# Side-chain changes in a minibinder against YbeY

The starting design was a 63-residue minibinder that laid its first strand alongside a strand of the target, the bacterial endoribonuclease YbeY.

Target sequence: MSLFINVSGYKLVENKNITLILDSYLPNNLSTNKVSFDIVFVSKAKIQEMNKKYLNKDSATDVLSFALDQDFQTSSNLDQTINLGDVFICREMAKAKEHEINFLIVHGFLHLIGLDHSSLRQSQKWDKIEKKILTDLVIN

Starting design: MEEVRQIRIYDSDDDHRPGSKPRVVYVPVSEPTEEATAREALERAGVPFDTEEEARAALAALQ

Predicted complex (target, then binder):
Amino acid sequence: MSLFINVSGYKLVENKNITLILDSYLPNNLSTNKVSFDIVFVSKAKIQEMNKKYLNKDSATDVLSFALDQDFQTSSNLDQTINLGDVFICREMAKAKEHEINFLIVHGFLHLIGLDHSSLRQSQKWDKIEKKILTDLVIN
Amino acid sequence: MEEVRQIRIYDSDDDHRPGSKPRVVYVPVSEPTEEATAREALERAGVPFDTEEEARAALAALQ
């Protein structure tokens, strides 16, 4: 398993199964590296501040994703960990929108590996992969 | 060696519609590492740039 997830700001008890599942969806070009991303739980006030600072939106949201570029000119040192980016989650907003935390983690992860809704074709690819991941997460 | 990193920023409230796009920003990195987090890169840069050209110009000015 090449993926690990760093979590801060909240104690996420069932992280182990989601990490195993998400690892299997990593792009093939990352298979020779250790890969990580961060989940940071923040307050409503903090996520609203971030949304204003970086997106010029004076509103809170339930998840903000910061995807780092993945086009590395890798050095000969393949032991280095590649960080995909950060997923900021606000639990208060997730509750208000009736979104499960695992759903938001999957949502952020899909952005971090390069998926989005920029076109109809990209949206269809997103929906297909998201459904598979969420189905895998329910089967426990 | 210094480099420019691209960061794509997504708000989930924008994602339910086809055609939504992230904000794409660029940050110079004075000590490049493939392990640097997006948060660390943005905090170190202060104000990200909207184009790669601007970020590279900022890097050149530091040398």

Binder residues 6 to 12 paired through their backbone with target residues 63 to 69. The following loop reached the target's H107, H111 and H117, while the binder's first helix covered Y54, F66, L68 and F88. All structures and outcomes here were predicted computationally, not measured. Each mutant was compared with the parent sequence, meaning the best design up to that point.

## 1. S12R and A36L

S12R with A36L improved predicted binding. In the loop after the first strand, serine had hydrogen bonded to the target's T61 and D62. Arginine exchanged those bonds for a salt bridge to D62 and lay against V63 and H107, although it approached the like-charged K97. Binder position 36 stayed peripheral, so arginine was the likelier contributor. Both changes were carried forward.

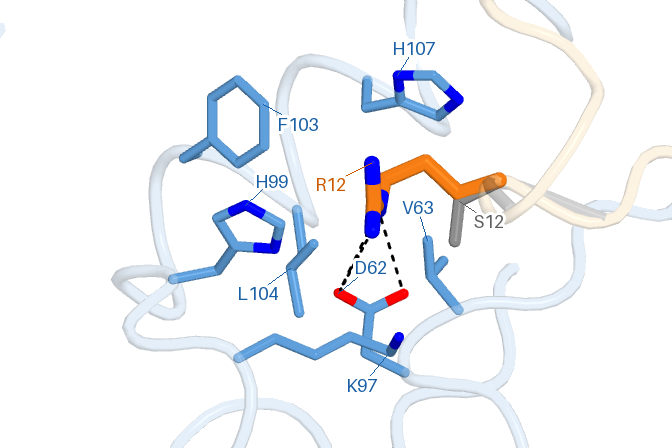
S12R near target D62, V63 and H107, with the old side chain gray, the new one orange and target residues blue. Here and below, any dashes link polar atoms that lie close in one sampled model; the discussion ignores those that don't recur across predictions.

## 2. Y10A and L42N

The complex bearing Y10A and L42N was likely far looser than the parent's. Alanine preserved the strand pairing but lost the tyrosine's side-chain contact with the target's S65. In the helix, asparagine put a polar amide where leucine had suited the target's aromatic Y54 and F66. Either could have been costly, and both were discarded.

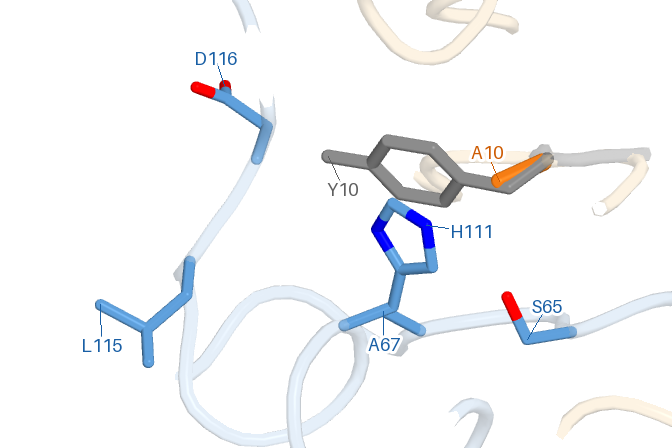
Y10A beside target S65, H111 and D116.

## 3. D15P and R39I

With D15P and R39I, predicted binding stayed about level. Proline abandoned the loop's hydrogen bonds to the target's H107, H111 and H117. Isoleucine in the helix extended the arginine's contact with F88 to target M50, Y54 and F66. A loss and a gain may have cancelled, and the parent sequence stood.

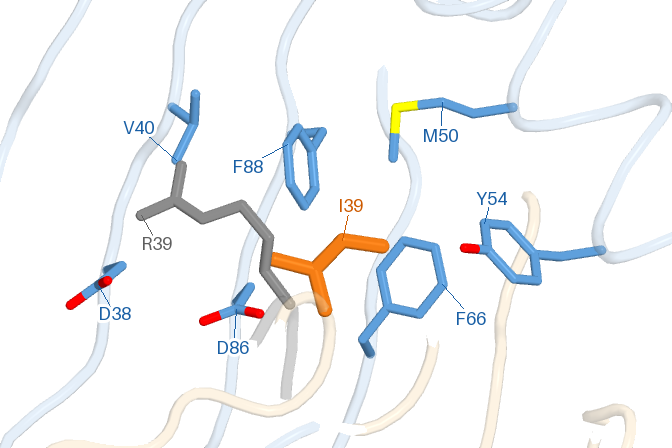
R39I among target M50, Y54, F66 and F88.

## 4. R5D, S20A and R39E

The binder carrying R5D, S20A and R39E showed a loss of predicted affinity. On the first strand, aspartate forfeited the arginine's salt bridge and hydrogen bond to the target's D69. Glutamate at binder position 39 hydrogen bonded to target Y54, but brought negative charge to an aromatic patch near D38 and D86, plausibly a poor match. The binder's loop position 20 remained marginal. None was kept.

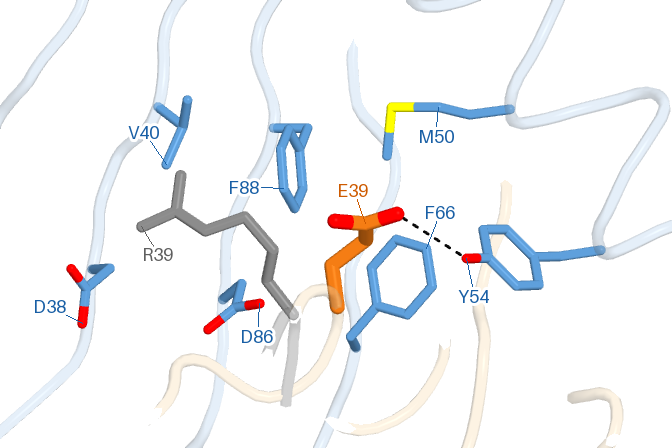
R39E near target D38, Y54, F66 and D86.

## 5. R8K and R39M

Computed affinity following R8K and R39M turned out higher. Lysine retained the strand's backbone bond to the target's A67. Methionine surrendered a salt bridge to target D38 but settled against Y54, F66 and F88, while binder A38 also reached F66. A flexible, nonpolar chain probably suited this patch, though its effect was not isolated. Both changes entered the parent sequence.

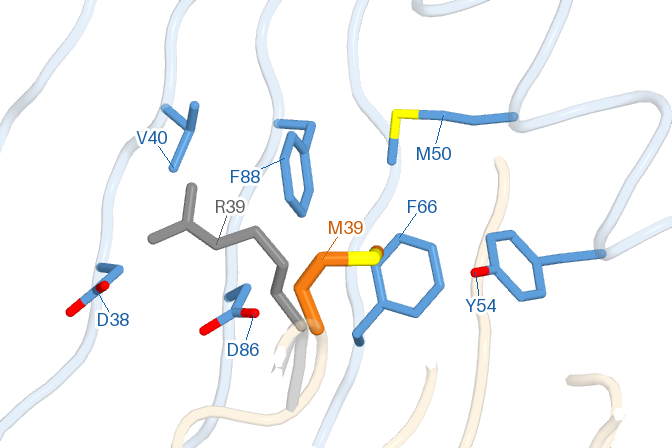
R39M against target Y54, F66 and F88.

## 6. Q6E, D11S and K21H

Q6E, D11S and K21H were expected to decrease affinity. At the end of the first strand, binder D11 had hydrogen bonded to the target's N51 and T61 and formed a salt bridge with K57. The short, neutral serine did neither, which seemed the likeliest cause. Glutamate kept the glutamine's contacts with target D69, and the loop histidine only grazed S118. The mutant was dropped.

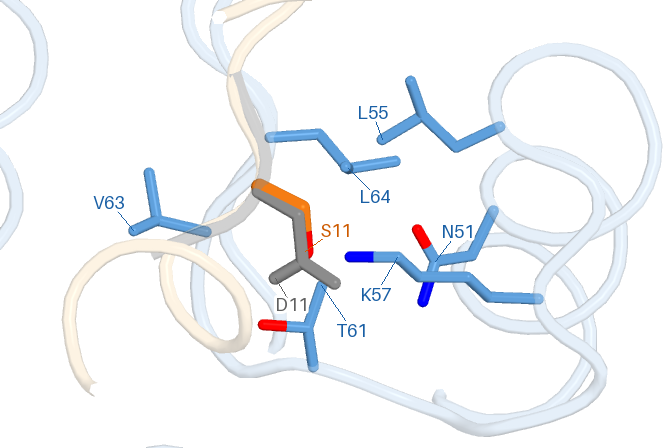
D11S near target N51, K57 and T61.

## 7. E3K, I9P and E35L

E3K, I9P and E35L greatly weakened predicted binding, leaving no reliable model of the complex. Binder I9 had rested against the target's Y54, L55 and F66, and proline, which lacks a backbone amide hydrogen, may have distorted its strand. Binder E3 had touched target F72, and E35 had hydrogen bonded to T81. Their shares could not be separated, and all were rejected.

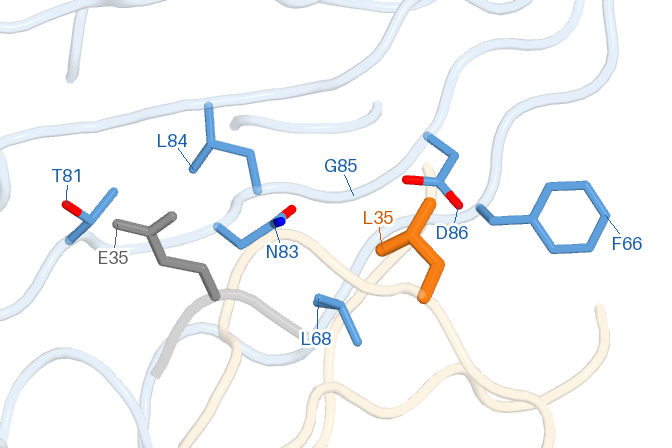
E35L laid onto the earlier design's pose, near target L68, T81 and N83.

## 8. E34R and E35S

With E34R and E35S, the complex was likely about as tight as before. These loop glutamates had touched the target's Q80 and T81. Arginine instead met F72 and I82, and both new residues made backbone bonds, to N83 and T81 respectively. This edge appeared to accept alternative side chains, but the parent sequence was retained.

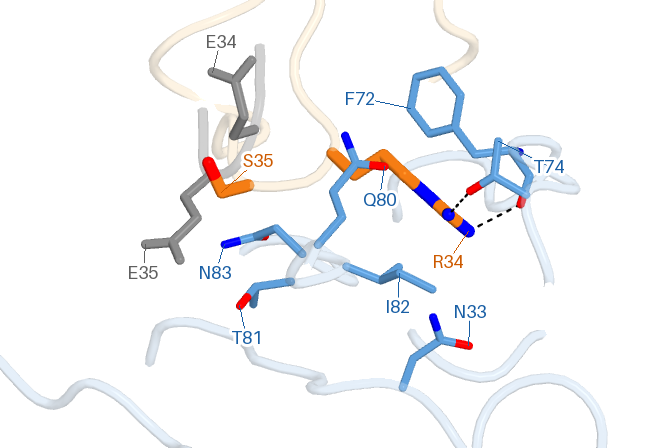
E34R and E35S near target F72, T81, I82 and N83.

## 9. D14N, T37G and P48F

Predicted binding went up with D14N, T37G and P48F, all in loops. Asparagine turned a salt bridge with the target's K57 into a hydrogen bond, and glycine, like threonine, made little contact. Phenylalanine reached target Y54, which proline had not, perhaps extending the nonpolar interface. Binder R12 also gained target F103 while loosening from D62. No single change could be credited, and all were carried forward.

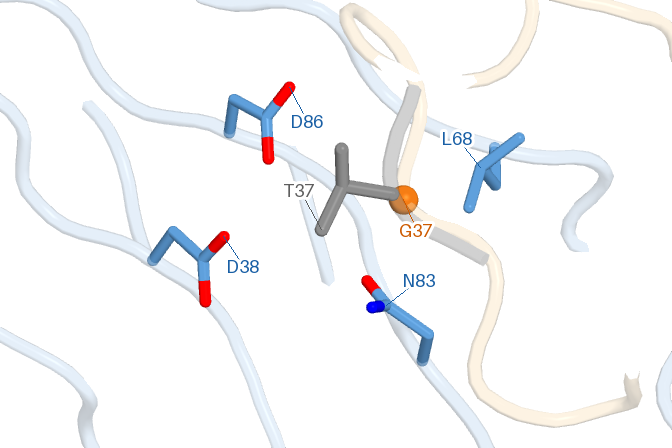
T37G near target L68, N83 and D86.

## 10. D11E, P18A and M39L

Relative to the parent, D11E, P18A and M39L brought a modelled loss of affinity. The longer glutamate kept its bonds to the target's N51 and K57 but lost the hydrogen bond to T61. Branched leucine gained target M50 and gave up F66, while binder position 18 stayed at the fringe. Side-chain shape may therefore have mattered at 11, 39 or both. None was adopted.

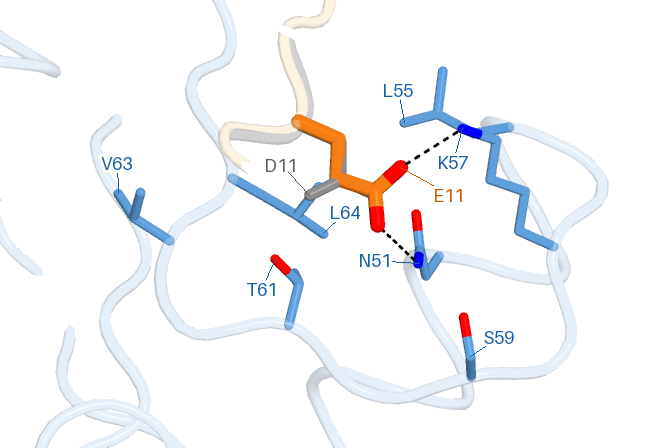
D11E near target N51, K57 and T61.

## 11. D11T and H16Y

Predicted affinity was lower after D11T and H16Y. Threonine held a hydrogen bond to the target's T61 but lost the N51 bond and the K57 salt bridge, suggesting that a hydroxyl could not replace the carboxylate. With tyrosine in the loop, binder residues 15 and 16 also lost their backbone bonds to target H117. The parent sequence stood.

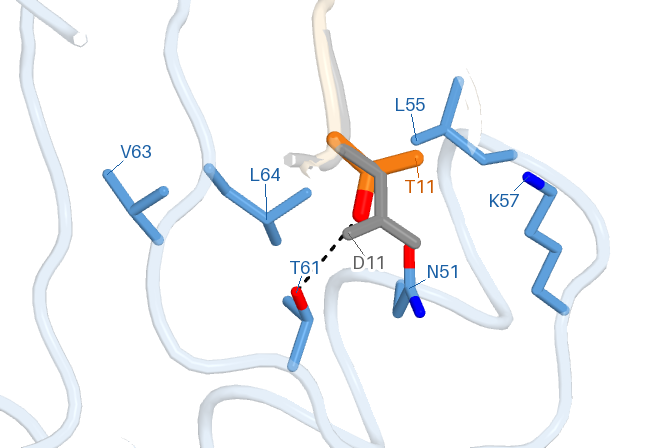
D11T near target L55, K57 and T61.

## 12. R12I and G37L

With R12I and G37L, affinity was expected to fall. Isoleucine maintained contact with the target's V63, F103 and H107 but no longer reached H99. Leucine met target D38, an unpromising partner for a hydrocarbon, and neighbouring binder A38 lost F66. Shorter reach or added bulk could explain the result, and neither change was kept.

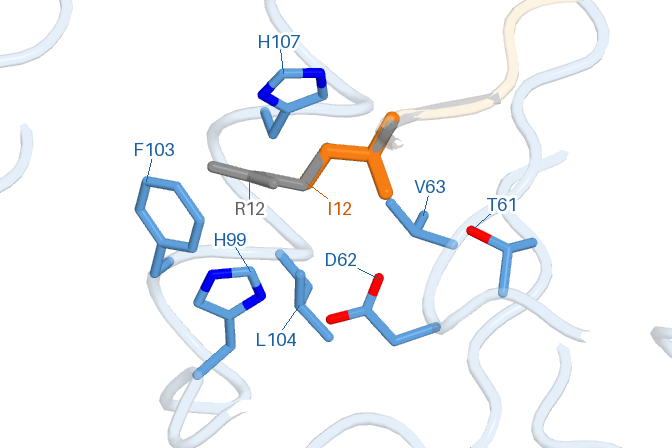
R12I beside target V63, H99, F103 and H107.

## 13. S20D and R23F

S20D and R23F severely weakened predicted binding, and the binder could not be placed with confidence. On the second strand, R23 had hydrogen bonded to the backbone of target Y54 and leaned on L55. Phenylalanine cannot donate that bond, although the new charge at the binder's previously marginal position 20 may also have contributed. Both were discarded.

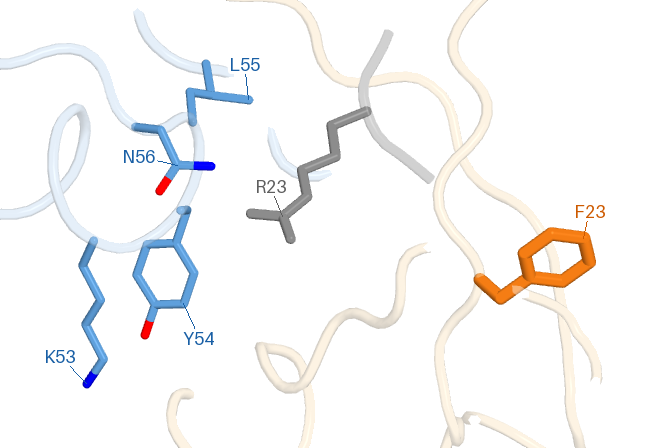
R23F laid onto the earlier design's pose, near target Y54 and L55.

## 14. Q6Y, D11Y and R23T

The complex with Q6Y, D11Y and R23T was likely much looser, with no dependable arrangement emerging. Binder Q6 had paired with the target's D69 only through its backbone. The other changes seemed more disruptive: a bulky ring replaced the carboxylate serving target N51, K57 and T61, and threonine was probably too short to reach Y54. The mutant was rejected.

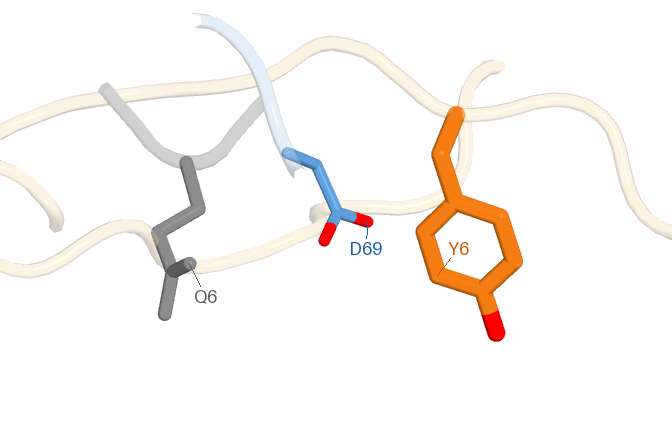
Q6Y laid onto the earlier design's pose, beside target D69.

## 15. K8M and R12N

Modelled binding went down with K8M and R12N. Methionine preserved the backbone pairing with the target's A67. Asparagine hydrogen bonded to target D62 but lost the pairing with V63 and the contacts with H99, F103 and H107. Binder D11 also lost its bonds to N51 and T61, suggesting that the disturbance spread along the strand. Neither change was retained.

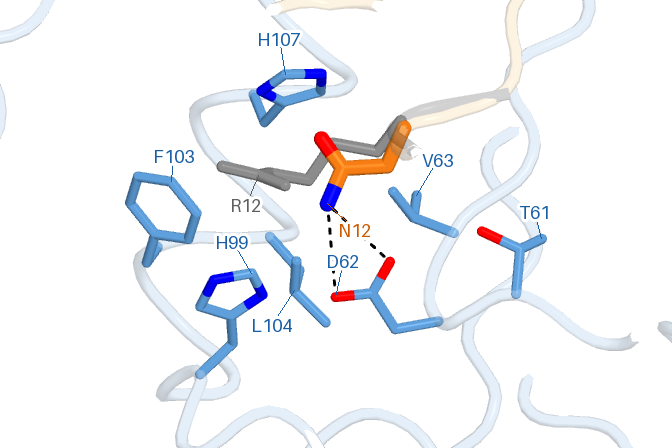
R12N near target D62, V63 and H107.

## 16. R23Y and E34K

The binder carrying R23Y and E34K showed a large predicted loss of affinity and no trustworthy placement. Lysine reversed the charge beside the target's Q80, but arginine had been tolerated there in mutant 8. Suspicion therefore fell on removing binder R23 and its bond to target Y54. The parent sequence stood.

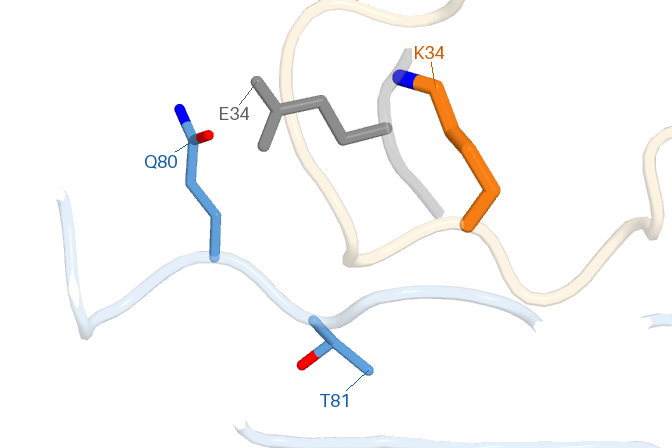
E34K laid onto the earlier design's pose, near target Q80 and T81.

## 17. K8Y, Y10M and E34D

Computed affinity came out lower following K8Y, Y10M and E34D. The new tyrosine touched the target's D69, and aspartate remained by Q80. Methionine kept target H111 but lost the ring's contacts with S65 and D116, while binder D11 and N14 lost hydrogen bonds to T61 and K57. The ring at 10 may have helped seat this segment. All were dropped.

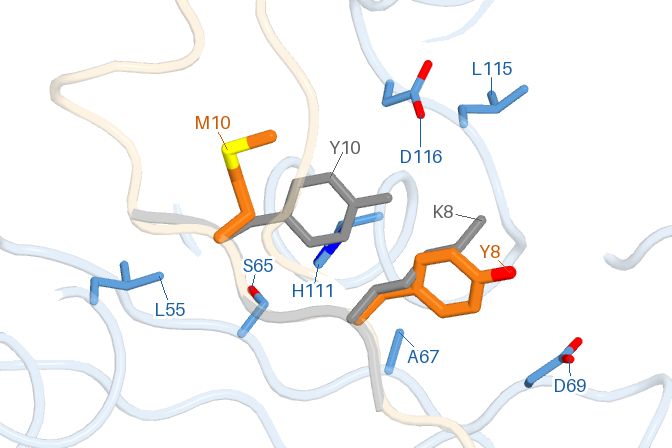
Y10M and K8Y near target S65, D69, H111 and D116.

## 18. S20N and A38D

S20N and A38D were expected to decrease affinity sharply. Binder position 20 still only brushed the target's S118. In the helix, aspartate gained hydrogen bonds but placed a charge against the target's nonpolar F66 and L68, close to the like-charged D86. Burial and repulsion probably outweighed the new bonds, and neither change was kept.

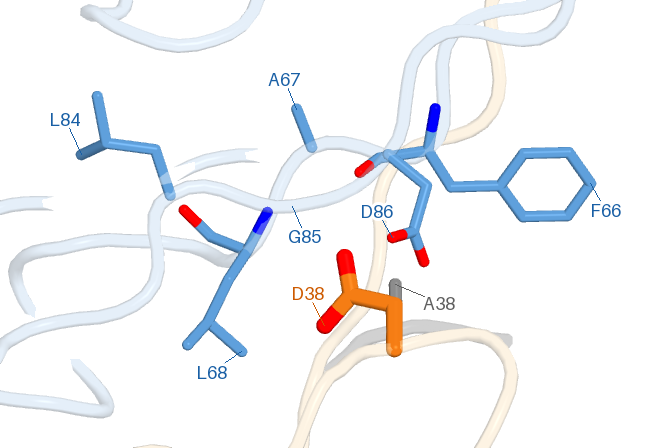
A38D near target F66, L68 and D86.

## 19. K8R, I9R and D11E

K8R, I9R and D11E greatly weakened predicted binding, and no credible complex was obtained. Arginine at binder position 8 merely restored the starting residue, and glutamate at 11 had accompanied a smaller loss in mutant 10. The main suspect was I9R, which put a charge where isoleucine had met the target's Y54, L55 and F66. All were rejected.

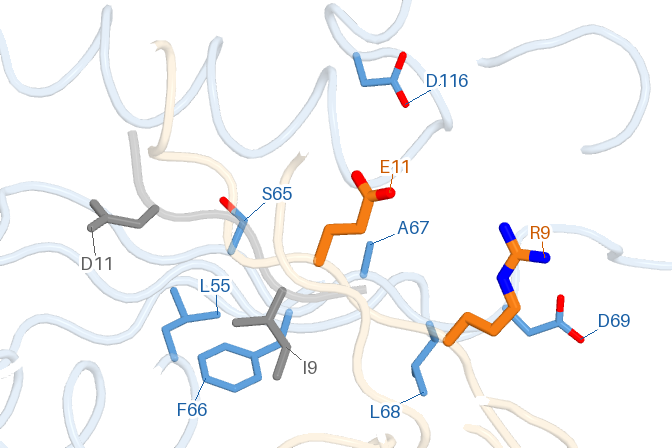
D11E and I9R laid onto the earlier design's pose, near target L55, S65 and F66.

## The final design and the target's preferences

Mutant 9 was the best overall, combining R8K, S12R, D14N, A36L, T37G, R39M and P48F. Its interface was confidently modelled, and its predicted binding far exceeded that of the starting design.

Final design: MEEVRQIKIYDRDNDHRPGSKPRVVYVPVSEPTEELGAMEALERAGVFFDTEEEARAALAALQ

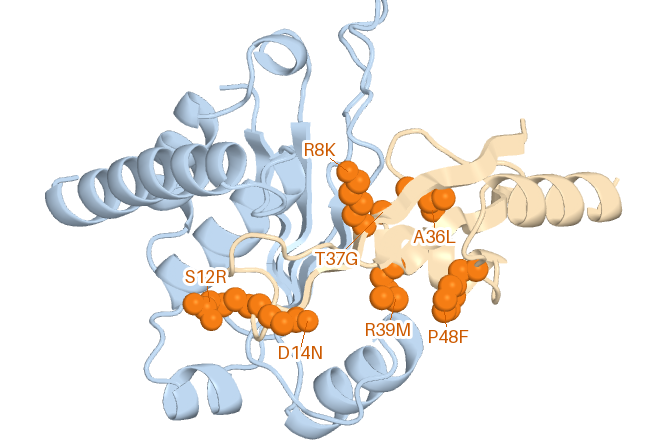
The final complex, with the target pale blue, the binder pale orange and side chains differing from the start as orange spheres.

Because changes came in groups, preferences at individual positions remained inferences. The predictions favored an intact binder strand paired with target residues 63 to 69, with an aromatic ring at 10, aspartate at 11 for the target's N51, K57 and T61, and a long arginine at 12 reaching H99, F103 and H107. They also favored arginine at binder position 23, bonded to the backbone of target Y54.

Over the target's Y54, L55, F66, L68 and F88, the predictions favored nonpolar binder residues: I7, I9, a small A38, a flexible M39, L42 and possibly F48. They disfavored charged or polar groups on this patch, proline within the pairing strand, and every replacement tried at binder positions 10, 11 and 23.